The binder covers a patch of β-strands and adjoining loops on its target, a glyoxalase/bleomycin resistance protein/dioxygenase, where aromatic and aliphatic side chains lie beside charged ones. All structures and binding effects described here are computed, not measured.

Target sequence: MKFCWTTIKVTNMEKSLRFYQEIVGLPVNRHFGMGTDMEIAFLGEGETQVELIYNKGVNEANLGKDISLGFEVASIDEMMSSVKEKGIAVHSGPFQPNPHVKFFYVTDPDGLKIQFVENM

Starting minibinder, 66 residues: SLERRFMRLASQSPKAAEKALAQARRENRKLRAAERSGRMTPEEAEERYERELRFVIFFLERLLAQ

The binder's third helix supplies most of the starting interface, setting F55, F58 and F59 against a surface that includes target W5, F32, I40 and F42. From the first helix, E3 pairs with target R30 and M7 touches target F32. Each mutant is built on the best design so far, called the working design, and compared with it.

In which direction do F58H and F59Y together push binding?

Result: Sharply upward, in the prediction. On the third helix, H58 keeps the phenylalanine's contact with target W5, reaches F42 and hydrogen-bonds to E51. Binder Y59 still covers target F32, G33 and I40 and adds M38. Either substitution could account for the gain, and both enter the working design.

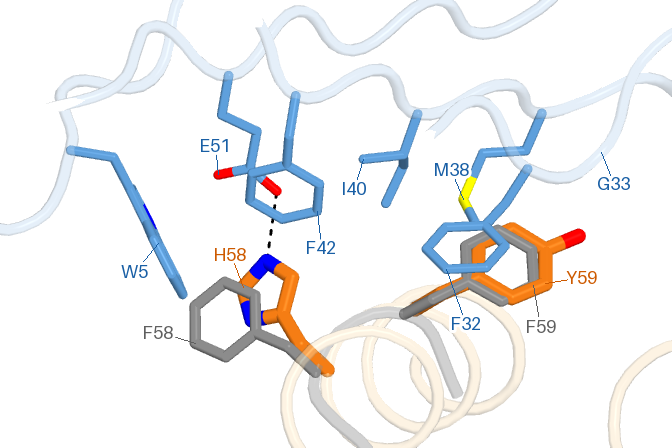
F58H and F59Y with target W5, F32, G33, M38, I40, F42 and E51, showing old side chains in gray, new ones in orange and target residues in blue. Throughout, dashed lines are the polar contacts of just the one model drawn; some don't hold up in repeat predictions, and the text doesn't count them.

Does L63Y make a stronger or a weaker binder?

Result: Weaker, as modelled. Near the end of the third helix, either side chain rests on target M38, and binder Y59 gains a hydrogen bond to that residue's backbone. These contacts do not explain the decline. L63 stays.

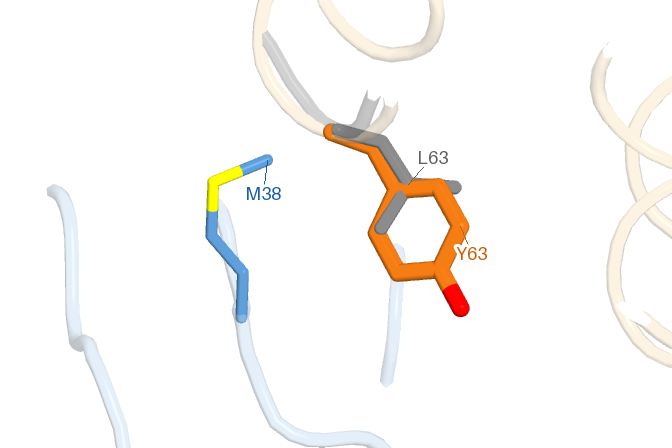
L63Y beside target M38.

Does F55Y help, hurt or make no difference?

Result: It is predicted to help. The ring keeps its place against target W5, R30, F32 and F42, and the tyrosine adds hydrogen bonds to target N29 and Q49. Its hydroxyl seems to satisfy polar groups bordering the hydrophobic patch at no cost in packing. F55Y joins the working design.

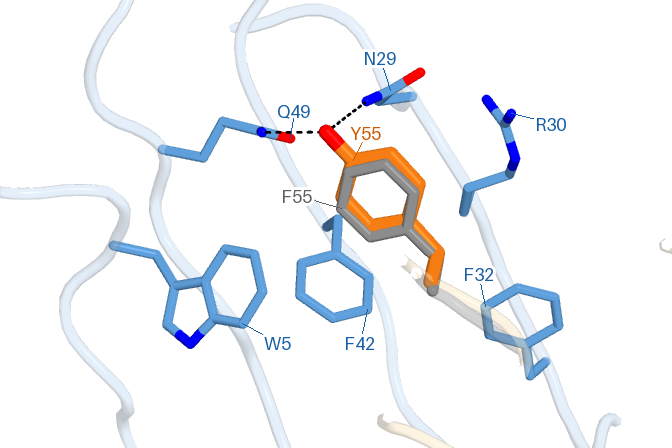
F55Y among target W5, N29, R30, F32, F42 and Q49.

Is Q23R likely to harm binding?

Result: No, it is computed to be neutral. This position on the second helix makes no lasting contact with the target as glutamine or arginine, which probably explains why the added charge matters little. Q23 stays.

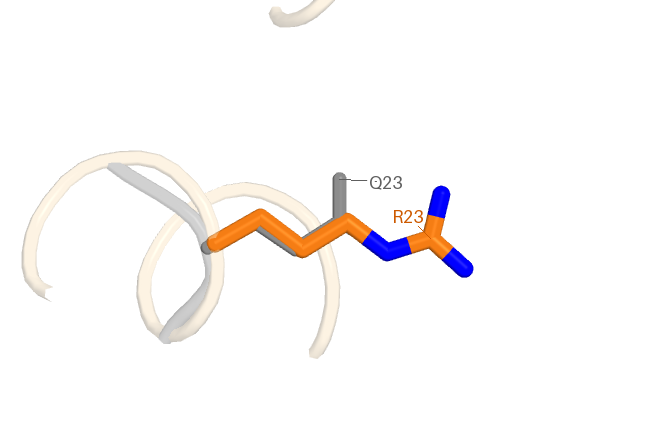
Q23R, with no target residue near enough to draw.

Does Y59K sacrifice binding strength?

Result: Yes, predicted strength falls steeply. Tyrosine lies across target F32, G33, M38 and I40, whereas the lysine mutant cannot be placed reliably, so its contacts are unknown. A flexible, charged chain is presumably a poor replacement for a ring on this nonpolar surface. Y59 stays.

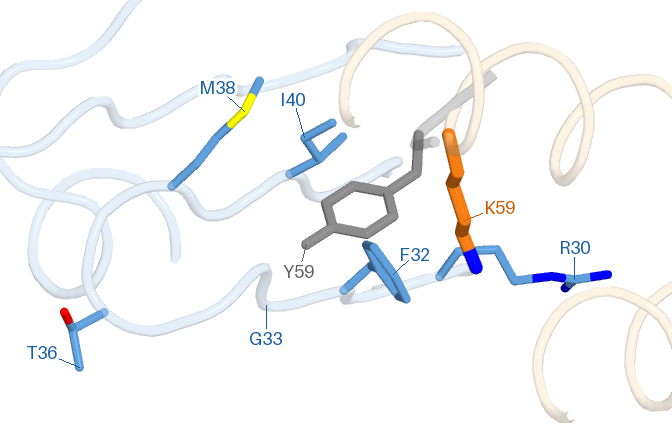
Y59K with target R30, F32, G33, T36, M38 and I40.

Would passing over R51E mean missing a better binder?

Result: No, modelled binding is about the same. This third-helix position keeps its backbone hydrogen bond with target R30, and glutamate adds a salt bridge to the same residue. Competition from water may leave that pairing with little net value. R51 stays.

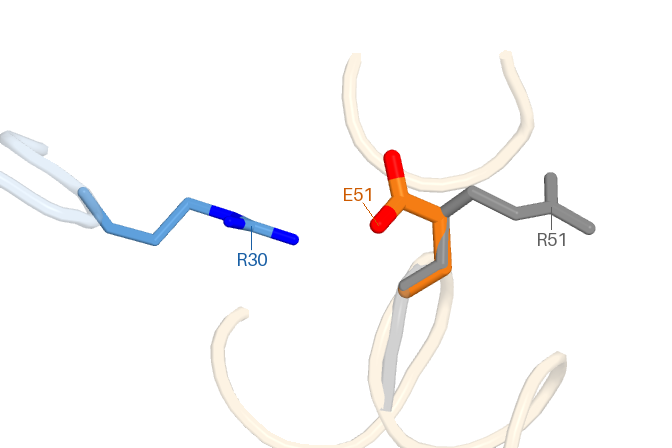
R51E beside target R30.

Which way does Y59I move binding?

Result: Far downward, by the computation. Isoleucine touches target F32, I40 and F42 but gives up G33 and M38. Binder Y55 also loses its hydrogen bond to target N29 and its contact with F32. Hydrophobicity alone appears insufficient here, and the broad ring may also help seat its neighbor. Y59 is retained.

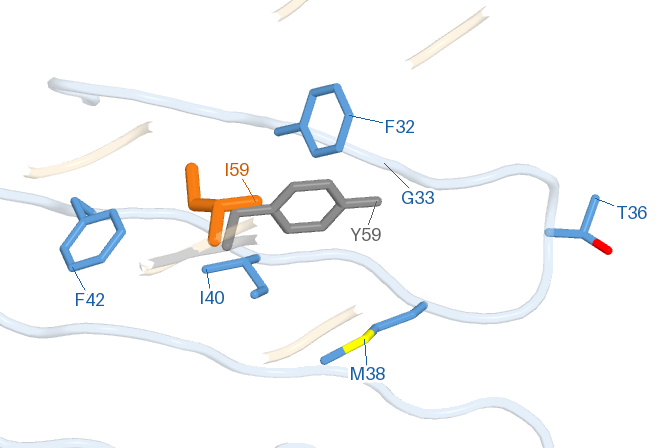
Y59I with target F32, G33, T36, M38, I40 and F42.

With R62W, would you call the binder stronger or weaker?

Result: Much weaker, in the prediction. Late in the third helix, arginine lies against target I40 and I53 and forms a salt bridge with E51. No dependable bound arrangement emerges for tryptophan, whose rigid bulk may not fit there. The working design keeps R62.

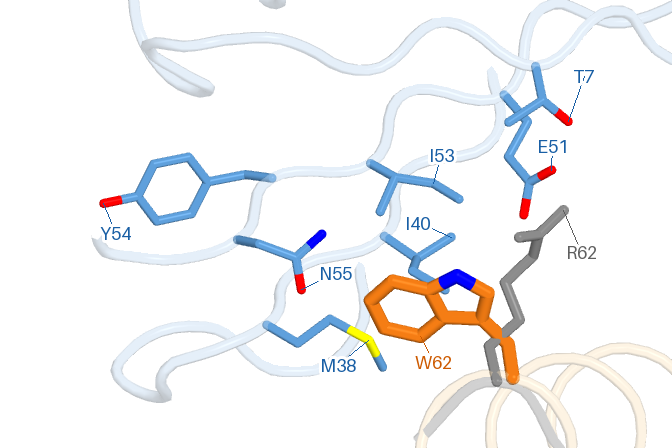
R62W laid onto the earlier design's pose, with target T7, M38, I40, E51, I53, Y54 and N55.

How would you rate H58L: helpful, harmful or neutral?

Result: Harmful to predicted binding. Leucine preserves the contacts with target W5 and F42 but loses both the packing and the hydrogen bond at E51. This suggests that histidine's value lies partly in offering a polar partner to the carboxylate. H58 stays.

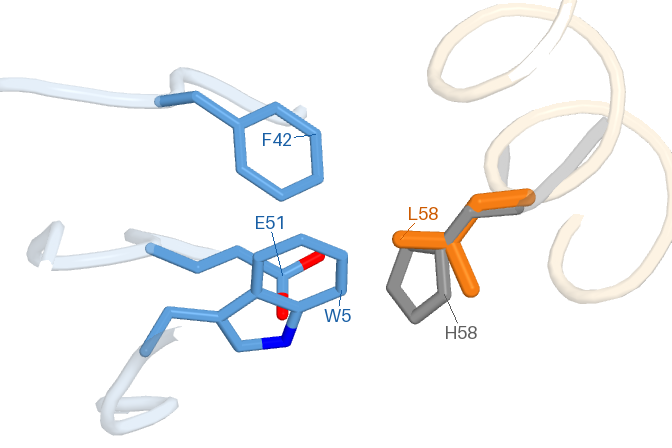
H58L with target W5, F42 and E51.

Should we expect E50D to harm binding?

Result: No, the expected effect is neutral. On the third helix, glutamate only grazes target R30, while the aspartate mutant makes a backbone hydrogen bond with it. The charge is unchanged, and side-chain length seems unimportant at this fringe position. E50 stays.

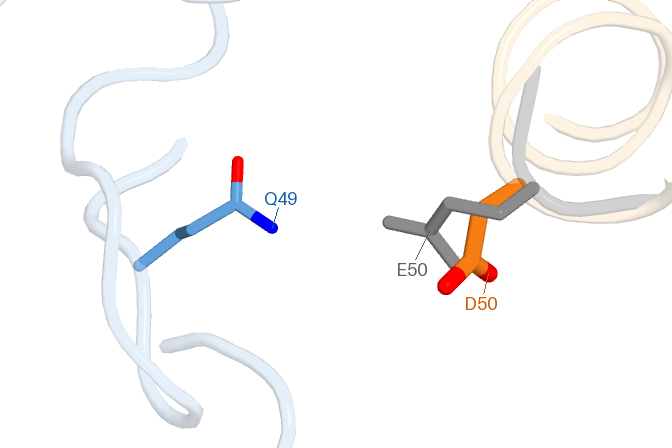
E50D with target Q49.

Does Y55N cost binding strength?

Result: Yes, modelled strength drops. Asparagine still touches target R30, F32 and F42 and hydrogen-bonds to Q49, but loses W5 and the bond to N29. Elsewhere, binder E50 pairs with target K2 and binder V56 meets target F32, while binder R62 loses its salt bridge. A small amide apparently cannot span the site as tyrosine does, and Y55 stays.

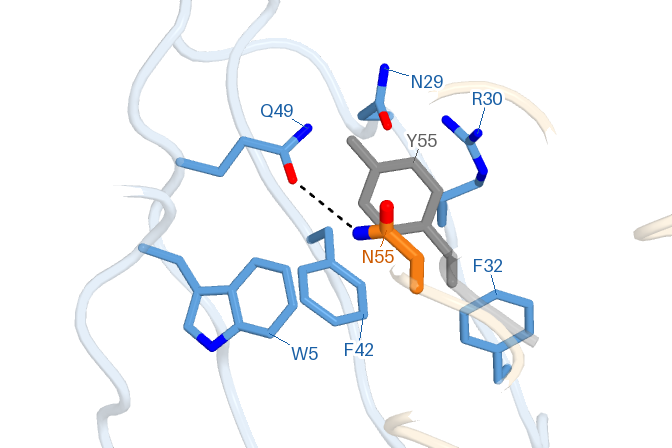
Y55N among target W5, N29, R30, F32, F42 and Q49.

If E3Y were left out, would a better binder be missed?

Result: No, predicted binding declines sharply. Tyrosine on the first helix still leans on target R30 and F32, but the salt bridge to R30 disappears, as does the hydrogen bond from binder Y55 to target N29. The negative charge probably helps hold this side of the interface in place. E3 stays.

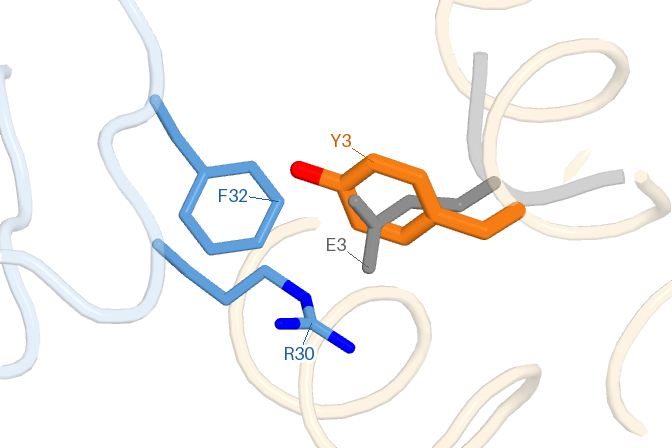
E3Y with target R30 and F32.

In which direction do R39T and H58S together shift binding?

Result: Downward, as computed. Binder position 39 lies in a loop and has no persistent target contact before or after. Serine at 58 keeps only target W5, losing F42 and the hydrogen bond to E51. That loss is a plausible cause, although this mutant does not separate the substitutions. Neither is kept.

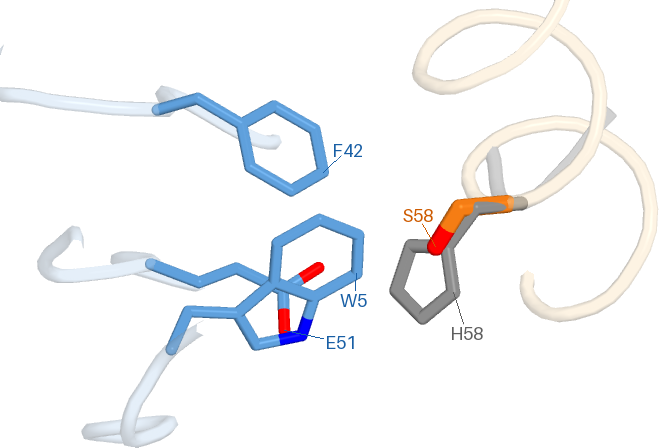
H58S with target W5, F42 and E51.

Do V56Y and Y59I together give a stronger or a weaker binder?

Result: A far weaker one, in the prediction. Beforehand, binder V56 on the third helix just brushes target F32, and Y59 covers target F32, G33, M38 and I40. The mutant's placement is too uncertain to assign contacts. Y59I already fares badly alone, and a ring at 56 evidently fails to rescue it. Both are discarded.

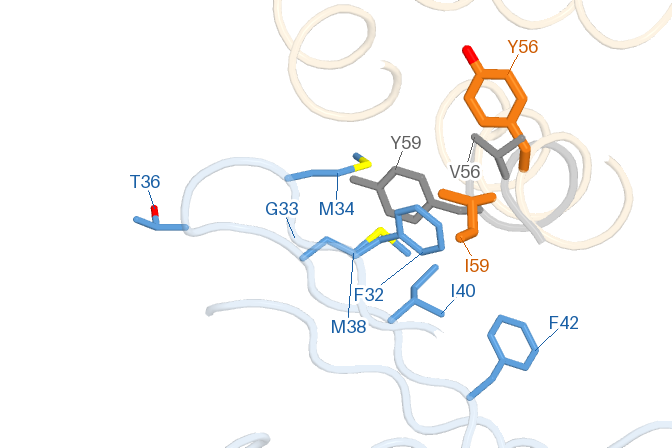
V56Y and Y59I with target F32, G33, M34, T36, M38, I40 and F42.

Does pairing Y55L with Q66I help, hurt or change nothing?

Result: It hurts modelled binding. Leucine retains target W5, R30, F32 and F42 but cannot hydrogen-bond to N29 or Q49. At the binder's tip, isoleucine loses glutamine's contact with target M38. Binder V56 gains target F32, while binder R62 loses target I53 and the salt bridge to E51. Either substitution may contribute, and neither is carried forward.

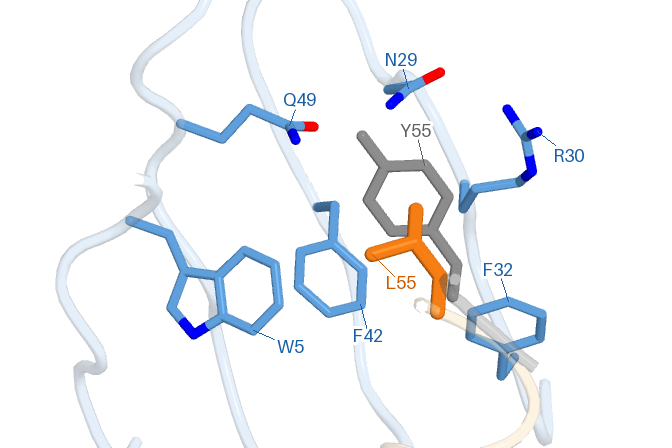
Y55L among target W5, N29, R30, F32, F42 and Q49.

Is E3D likely to be harmful?

Result: Yes, binding is predicted to suffer. Aspartate keeps the salt bridge with target R30 but no longer packs against R30 or F32. New contacts from binder V56 to target F32 and from binder Y59 to the target M38 backbone do not compensate. Reach seems to matter here alongside charge, and E3 stays.

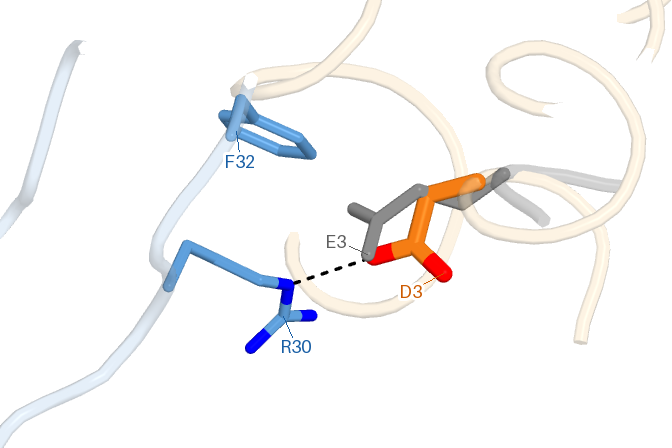
E3D with target R30 and F32.

Does R62V give up binding strength?

Result: No, computed strength improves. Valine keeps target I40 and adds M38, while losing I53 and the salt bridge to E51. Binder Q66 gains a hydrogen bond to target N55. A compact nonpolar side chain may fit here better than arginine or bulky tryptophan, letting the helix end settle. R62V joins the working design.

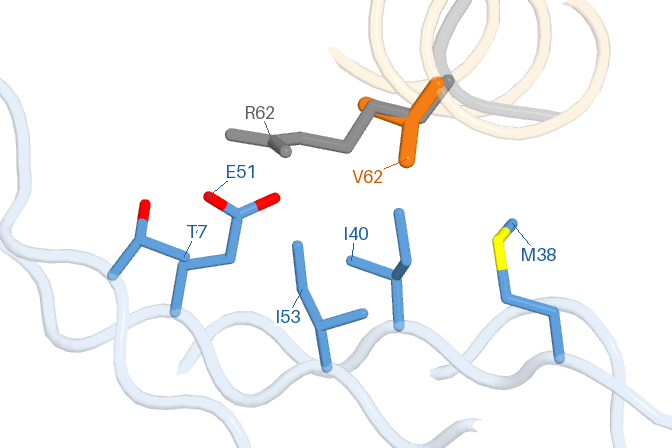
R62V with target T7, M38, I40, E51 and I53.

With V62 in place, would skipping R51E mean missing a better binder?

Result: No, predicted binding is again about the same. Either residue makes the backbone hydrogen bond with target R30, and this time glutamate adds no salt bridge. The side chain appears to matter little, and R51 stays.

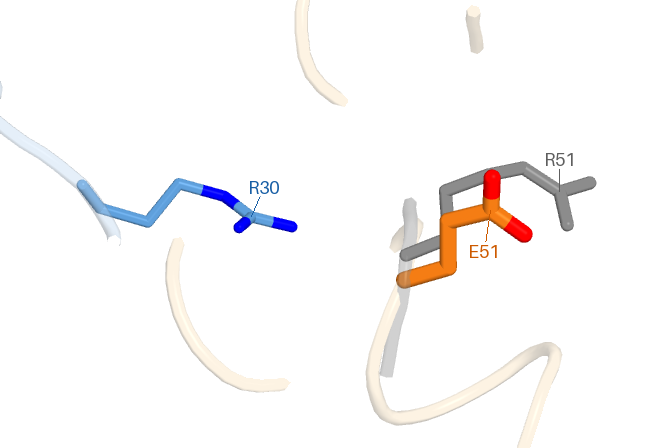
R51E next to target R30.

The best design overall carries F55Y, F58H, F59Y and R62V. It is predicted to bind far better than the starting design, with a confidently modelled interface.

Final sequence: SLERRFMRLASQSPKAAEKALAQARRENRKLRAAERSGRMTPEEAEERYERELRYVIHYLEVLLAQ

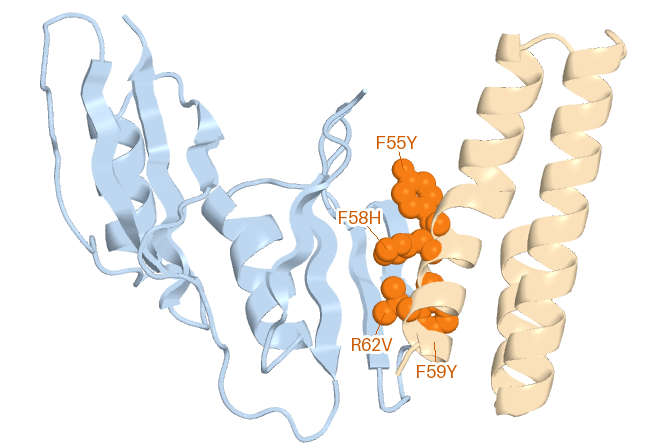
The whole final complex, with the target in pale blue, the binder in pale orange and side chains that differ from the start as orange spheres.

For this target, the predictions favor a helix whose rings cover the hydrophobic strands while hydrogen-bonding to nearby polar residues. Tyrosine suits binder position 55, where it reaches target N29 and Q49, and histidine suits 58, where it meets target W5, F42 and E51. Tyrosine at 59 spans target F32 to I40, and compact valine at 62 fits against target M38 and I40. On the first helix, glutamate at 3 offers both the charge and the reach for target R30. Binder M7, L63 and Q66 and the backbone hydrogen bond at 51 complete the interface.

The same predictions argue against lysine or isoleucine at 59, replacing the rings at 55 or 58 with smaller side chains, shortening or neutralizing E3, and placing large aromatics at 62 or 63. Salt bridges are best judged by position: the one from binder E3 appears valuable, one from 51 brings no evident gain, and the one from 62 can be traded for nonpolar packing.